A binder for nitrogen fixation nifHD region GlnB-like protein 1, from Methanothermobacter marburgensis, faced a site where hydrophobic side chains lie among acidic, basic and glycine-rich stretches. The chemical problem was to cover the nonpolar surface without stranding charges or backbone polar groups away from water. All structures and outcomes described here were computed from models of the interface, not measured.

Target sequence: MKMIRAIIRPEKSEEVADALDDAGFPALTKIDVIGRGKQKGIRFDEIYYDEIPKTMMLIVVDDADAERVVLVISESGYTGKIGDGKIFISPVENAYTVRTREEGL

Starting design, a 67-residue minibinder: SPYRGLSKEEVFAILAEIDRIEEELEALDPDENPALRKALIARLASLSPMFRAAMPGAIRVYYFDFN

A model of the two together, with the target as the first chain:
């Protein structure tokens, strides 16, 4: 299993969620975050960006689906401008359904 | 709404202004216009209090490259 944490533009949140649902991935968690991006091309020590709103989408999928999910998010969240976001992928050792105590997704 | 005191439309408008300022910074020659570059960075920094006030319980995410 892989956990996908996608930091995306808040204004793209609905489009990305809809694209994921259409691709067979309706189960996700949205988290409102505020974060600091790296200013491109600035070298001075006095660079102080303030934090800006982003949406983090949290999705756990089978290993075989992880690459396809990353592509869906990347395509649906794309503007081509600085600030489109970043996707983090980490392994998940196991999952348990609280109601049934069954292992896995 | 996750934004207190601001509508989604207001937040999206401010985010669009941030994008425009960042595009202006990207196009700027930092060696020829150092004062303008500093003014644009200061303008970006002035917008943070609006978001912090609107999202007091938000999870803070640092050191991401949002490119």
């Amino acid at each position: 299993m892989k956990m996908i944490r996608a930091i995306i533009r808040p204004e793209k949140s609905e489009e990305v969620a809809d694209a994921l649902d259409d691709a067979g991935f309706p189960a996700l968690t949205k988290i409102d975050v505020i974060g600091r991006g790296k200013q491109k091309g600035i070298r001075f020590d006095e660079i102080y960006y303030d934090e800006i709103p982003k949406t983090m989408m949290l999705i756990v999928v089978d290993d075989a689906d992880a690459e396809r999910v990353v592509l869906v998010i990347s395509e649906s969240g794309y503007t081509g401008k600085i600030g489109d976001g970043k996707i983090f992928i980490s392994p998940v050792e196991n999952a348990y359904t609280v109601r049934t105590r069954e292992e896995g997704l | 709404s996750p934004y207190r005191g601001l509508s989604k439309e207001e937040v999206f408008a401010i985010l669009a202004e941030i994008d425009r300022i960042e595009e202006e910074l990207e196009a700027l020659d930092p060696d020829e216009n150092p004062a303008l570059r500093k003014a644009l960075i200061a303008r970006l920094a002035s917008l943070s209090p609006m978001f912090r006030a609107a999202m007091p319980g938000a999870i803070r995410v640092y050191y991401f490259d949002f490119n």

## Mutant 1: E26I

E26I, in the binder's first helix, was predicted to bind just as poorly as the start. Neither design could be placed reliably on the target, so there were no contacts with which to interpret this exchange of an acid for a hydrophobic side chain. The starting design was retained.

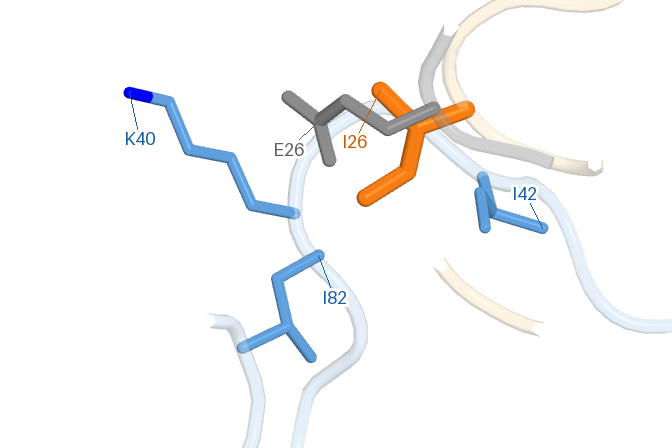
E26I, with the old side chain in gray, the new one in orange and target K40, I42 and I82 in blue. Dashes in these pictures mark polar contacts in a single prediction; the discussion ignores those that don't recur across predictions.

## Mutant 2: F66H

F66H, in the binder's C-terminal loop, was predicted to stabilize the complex and became the best design so far. The binder now took up a credible position. H66 made no consistent contact with the target in this model, however, so the contacts did not explain the benefit of the more polar ring.

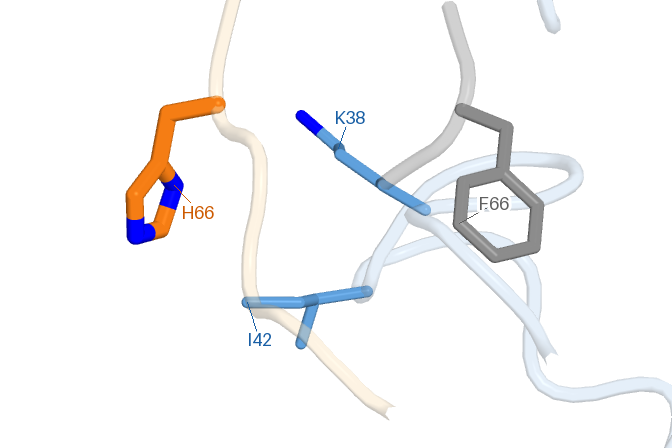
F66H beside target K38 and I42, with the old binder laid onto the new pose.

## Mutant 3: I59P and F64D

With I59P and F64D, in the loops flanking the binder's strand, the design was expected to be a stronger binder, and both were kept. P59 preserved the backbone hydrogen bond with target I34 and added packing against V33. F64 had only grazed target K86, whereas D64 made a backbone hydrogen bond to it and lay against target K38. Proline may have steadied the entry to the strand, and aspartate plausibly suited the nearby lysines, but neither was tested alone.

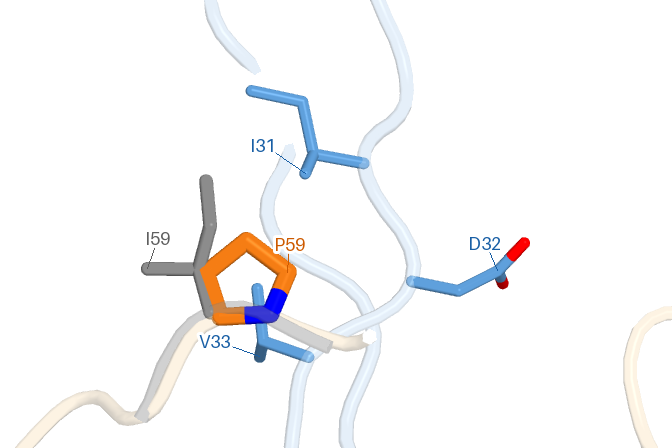
I59P with target I31, D32 and V33.

## Mutant 4: E22D, P59I and Y63F

The combination of E22D, P59I and Y63F was computed to be unfavorable and was dropped. Restoring isoleucine at 59 gave up the packing on target V33. In the strand, F63 still met target I7 and F88 but lacked the backbone hydrogen bond with R36. These losses may have outweighed a new salt bridge from D22, in the first helix, to target K38.

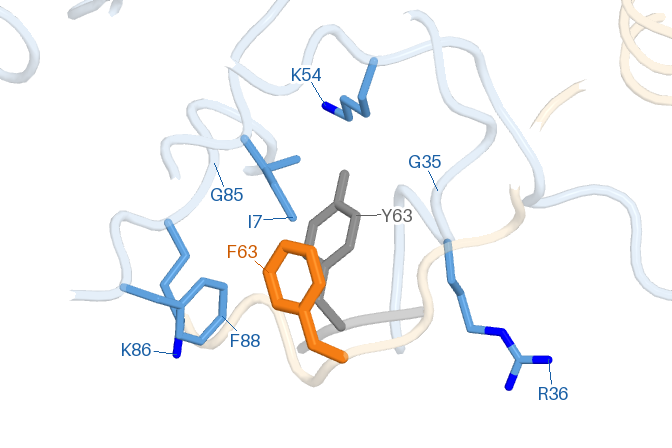
Y63F among target I7, G35, R36, K54, G85, K86 and F88.

## Mutant 5: L15I and Y62V

L15I in the first helix and Y62V in the strand gave a mutant predicted to bind worse, and neither was kept. L15 had rested on target P10 and I52, while I15 met P10 and P53. Binder F51 also lost target I52, whereas V62 still touched target R36 as tyrosine had. Poorer coverage of I52 was one possible cause.

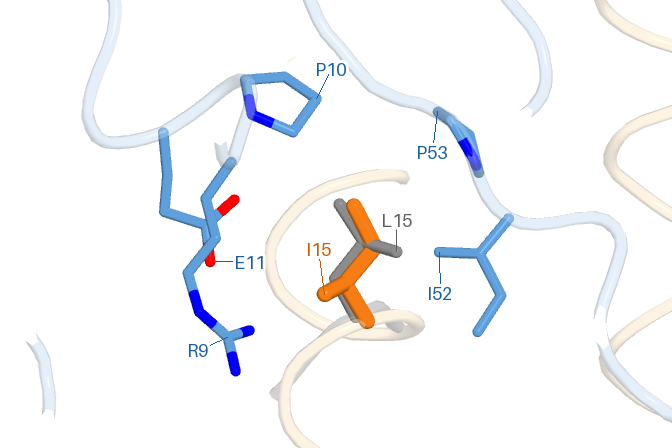
L15I with target R9, P10, E11, I52 and P53.

## Mutant 6: E22K and Y62D

Together, E22K and Y62D left predicted binding about the same, so the best design so far stood. E22 had sat near the like charge of target D50, and K22 formed a salt bridge with it and touched target I42. D62 kept the tyrosine's contact with target R36 and added a salt bridge. The charges looked well matched, but the cost of stripping water from them may have offset their attraction.

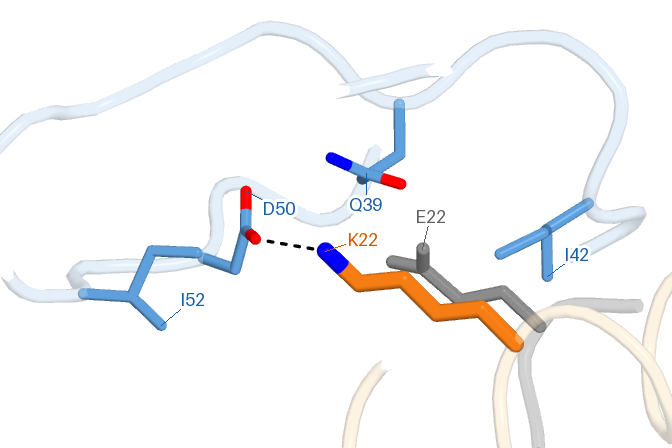
E22K with target Q39, I42, D50 and I52.

## Mutant 7: I41E and H66N

I41E, in the second helix, and H66N were predicted to destabilize the complex and were set aside. I41 had brushed target F44, and E41 found no lasting partner. H66, which by now lay against target K40 and I82, gave way to an asparagine that engaged target K38. Binder V61 lost its backbone hydrogen bond with target R36, and Y62 its packing there, suggesting a loosened strand.

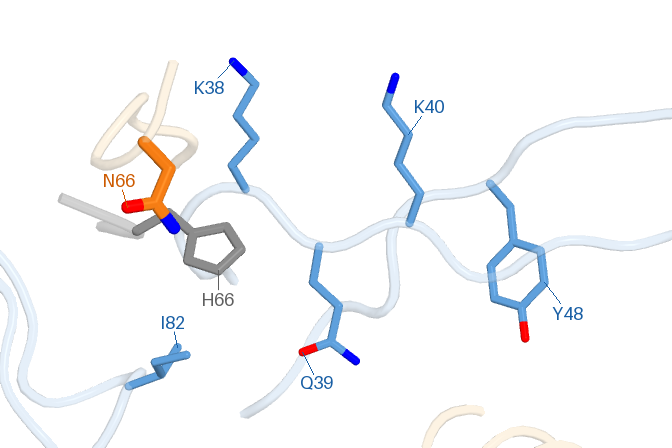
H66N with target K38, Q39, K40, Y48 and I82.

## Mutant 8: E22K, H66S and N67Q

The mutant carrying E22K, H66S and N67Q was predicted to bind slightly better, and all three replacements went forward. K22 again turned a like-charge approach to target D50 into a salt bridge, this time also lying against target Q39 and Y49. The smaller S66 kept target K40 but not I82, and position 67 remained without a stable contact. Since E22K had also appeared in a neutral mutant, the small gain could not be assigned to it alone.

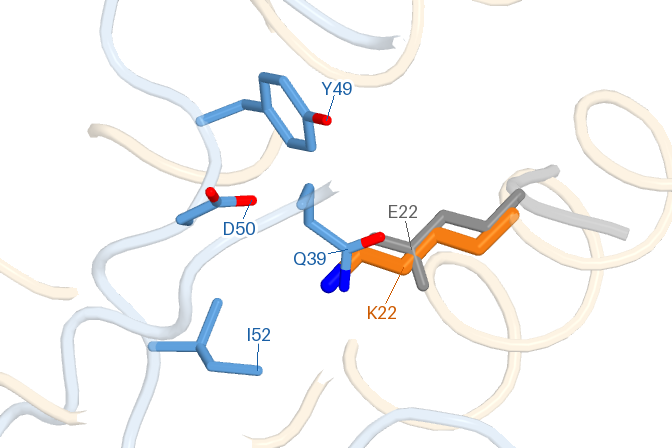
E22K with target Q39, Y49, D50 and I52.

## Mutant 9: F12H, D19E and P59L

F12H, D19E and P59L produced what was expected to be a far weaker binder, and they were discarded. In the first helix, F12 had covered target P10 and E11, and D19 had paired with target R9 despite lying near E11. P59 had held target V33 and I34. The mutant had no reliable placement, so the damage could not be traced to any one of these contacts.

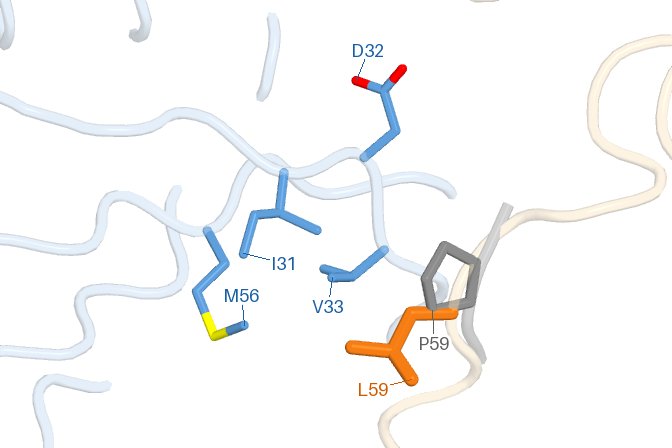
P59L with target I31, D32, V33 and M56.

## Mutant 10: E26F, M55F and P59M

The set E26F, M55F and P59M was computed to be highly unfavorable and was not kept. No trustworthy binding geometry remained. E26 had only skimmed target I82, but M55, in the loop before the strand, had fitted against target D32, I34 and P53. A rigid ring may have fitted poorly in place of flexible methionine, although the loss of P59 and its contact with target V33 was another candidate.

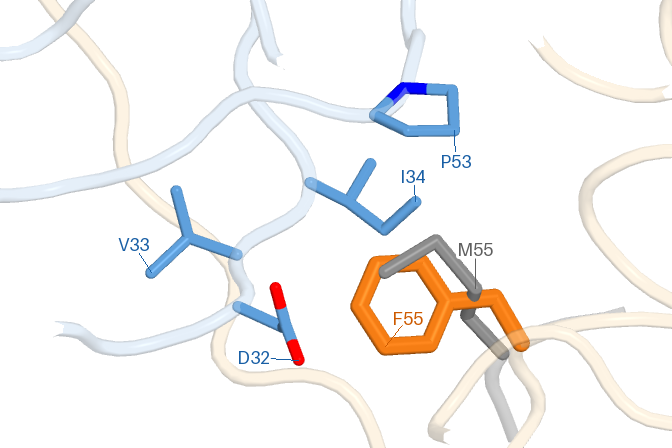
M55F with target D32, V33, I34 and P53.

## Mutant 11: L15V, V61L and Y63K

With L15V, V61L and Y63K, the design was predicted to bind far worse and was rejected. Its position on the target became uncertain. L15 had covered target P10 and I52, V61 had met target I7, V33 and M56, and Y63 had met target I7, G35 and F88, with both strand residues also pairing through the backbone. Reshaping these nonpolar contacts and putting a charge among them probably spoiled the fit.

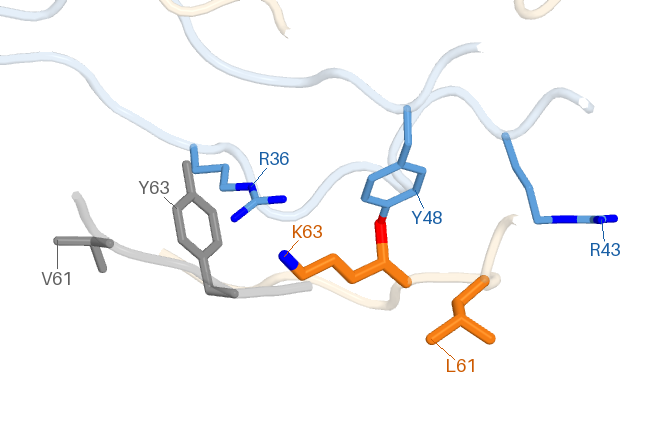
Y63K and V61L with target R36, R43 and Y48, the old binder laid onto the new pose.

## Mutant 12: D31G, I41E and Y62D

D31G, I41E and Y62D were computed to be roughly neutral and were not adopted. Loop position 31 had no persistent contact before or after, and E41 lay against target F44 as isoleucine had. D62 once more added a salt bridge with target R36 without a net benefit. Binder L25 and E26 gained backbone hydrogen bonds to target R43, while binder L44 lost target Y49.

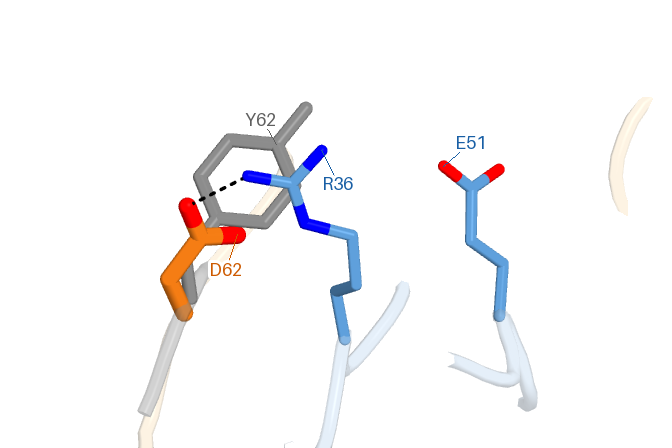
Y62D with target R36 and E51.

## Mutant 13: I18V, K38R and Y62D

The binder replacements I18V, K38R and Y62D were predicted to stabilize the complex, giving a new best design so far. In the helices, position 18 still only grazed target I52, and position 38 still lacked a steady partner. D62 formed its salt bridge with target R36, and binder D65 gained hydrogen bonds to the backbone of target G83 and G85. Because both earlier mutants with Y62D had been neutral, the gain may have depended on the better-seated tail or on indirect effects of the helix replacements.

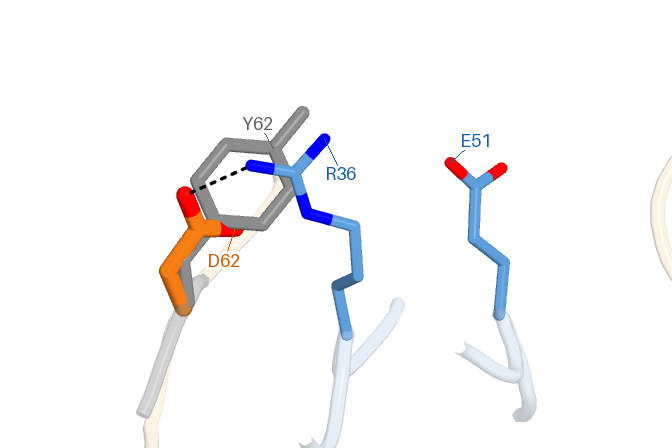
Y62D beside target R36 and E51.

## Mutant 14: L44M and D65S

Predicted binding hardly changed with L44M and D65S, and neither was carried forward. M44, in the second helix, lay against target Y48 just as leucine had. S65 traded the aspartate's hydrogen bonds with target G83 and G85 for one with Q39. Binder Y63 and D64 lost contacts with target K38, perhaps balanced by gains such as a salt bridge from binder K8 to target E14.

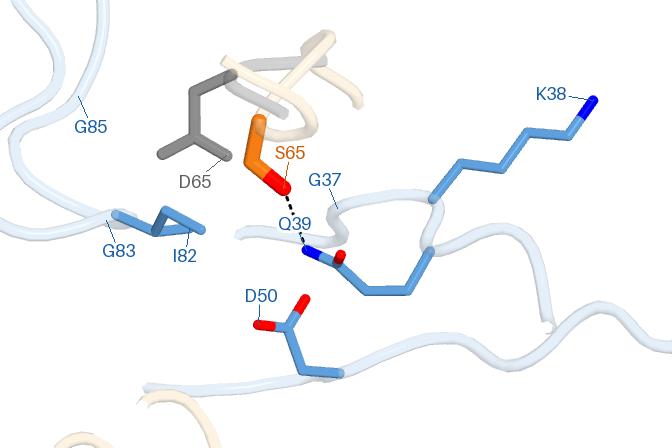
D65S among target G37, K38, Q39, D50, I82, G83 and G85.

## Mutant 15: F12Y, D29G and S66N

F12Y, D29G and S66N yielded a design expected to be about as strong a binder, so the best design so far was unchanged. Y12 preserved the ring's packing on target P10 and E11 and added a hydrogen bond to the P10 backbone. In the loops, G29 lost a marginal contact with target R43, and N66 only brushed target K40 and K86, where serine had rested on K40. The position 12 hydroxyl appeared to be tolerated.

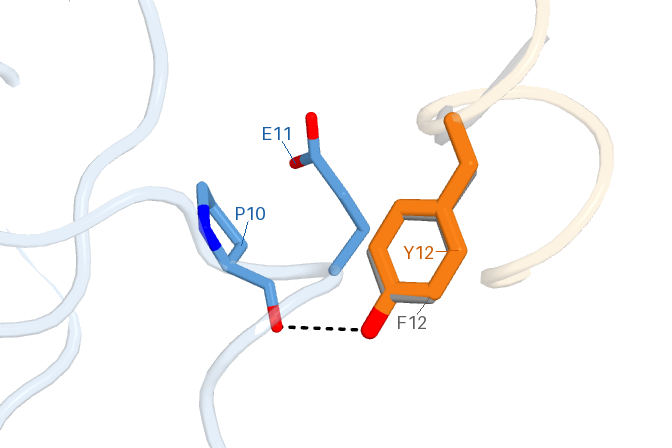
F12Y with target P10 and E11.

## Mutant 16: V11I, E26W and A58R

V11I, E26W and A58R were predicted to destabilize the complex and were left out. Position 11 remained in faint contact with target P53, and W26 reached target I82 where glutamate had grazed R43. A58, just before the proline, had nestled against target V33 and I34, whereas R58 formed a salt bridge with target D32 instead. Binder P59 also lost target V33, and D65 lost G85. The new ion pair seemed a poor exchange for close packing, though A58R was not tested alone.

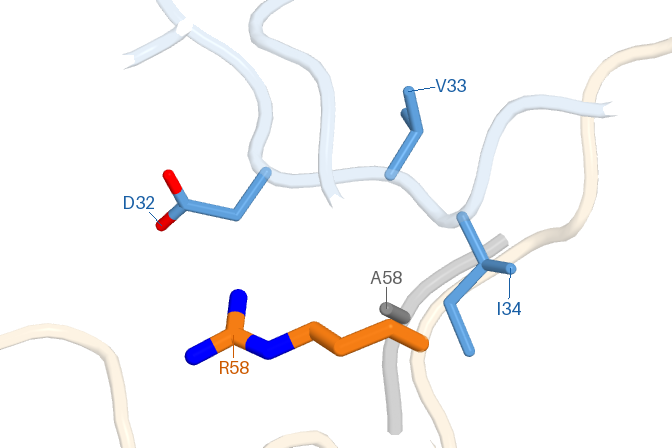
A58R with target D32, V33 and I34.

## The resulting design and the target's preferences

Mutant 13 was the best overall. It carried I18V, E22K, K38R, I59P, Y62D, F64D, F66S and N67Q and was predicted to bind far better than the start, with moderate confidence in the modelled interface.

Final sequence: SPYRGLSKEEVFAILAEVDRIKEELEALDPDENPALRRALIARLASLSPMFRAAMPGAPRVDYDDSQ

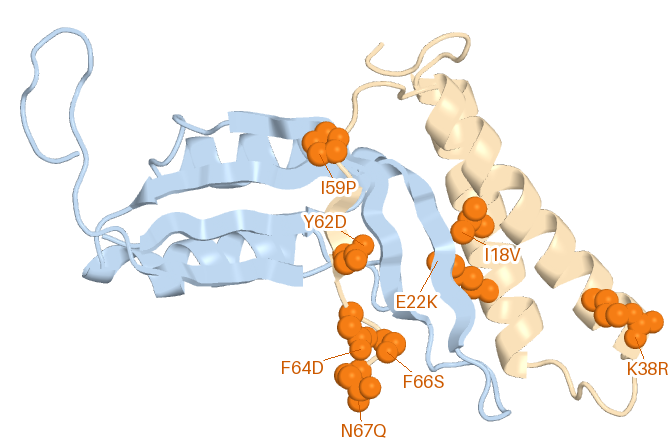
The whole final complex, with the target in pale blue, the binder in pale orange and side chains that differ from the start as orange spheres.

The predictions favored a short binder strand paired with the backbone of target I34, R36 and K38, with a compact hydrophobic V61 on target I7 and V33 and an aromatic Y63 on I7 and F88. Leading into it, they favored a flexible M55, a small A58 and proline at 59. The first helix supplied an aromatic ring at 12 and leucine at 15 over target P10, while binder L15 and F51 covered target I52.

Around this core, the favored design matched charges, pairing binder D19, K22, E23 and D62 with target R9, D50, K81 and R36 respectively, and binder R52 and R60 with target E51. Its tail was polar, with D64 beside target K38 and K86. Added salt bridges did not reliably improve predicted binding, however.

The predictions argued against replacing P59 or L15, enlarging A58, putting a ring at 55, or disturbing V61 and Y63. Each warning came from mutants with several replacements, but together they favored preserving strand pairing and close nonpolar packing before adding charge pairs.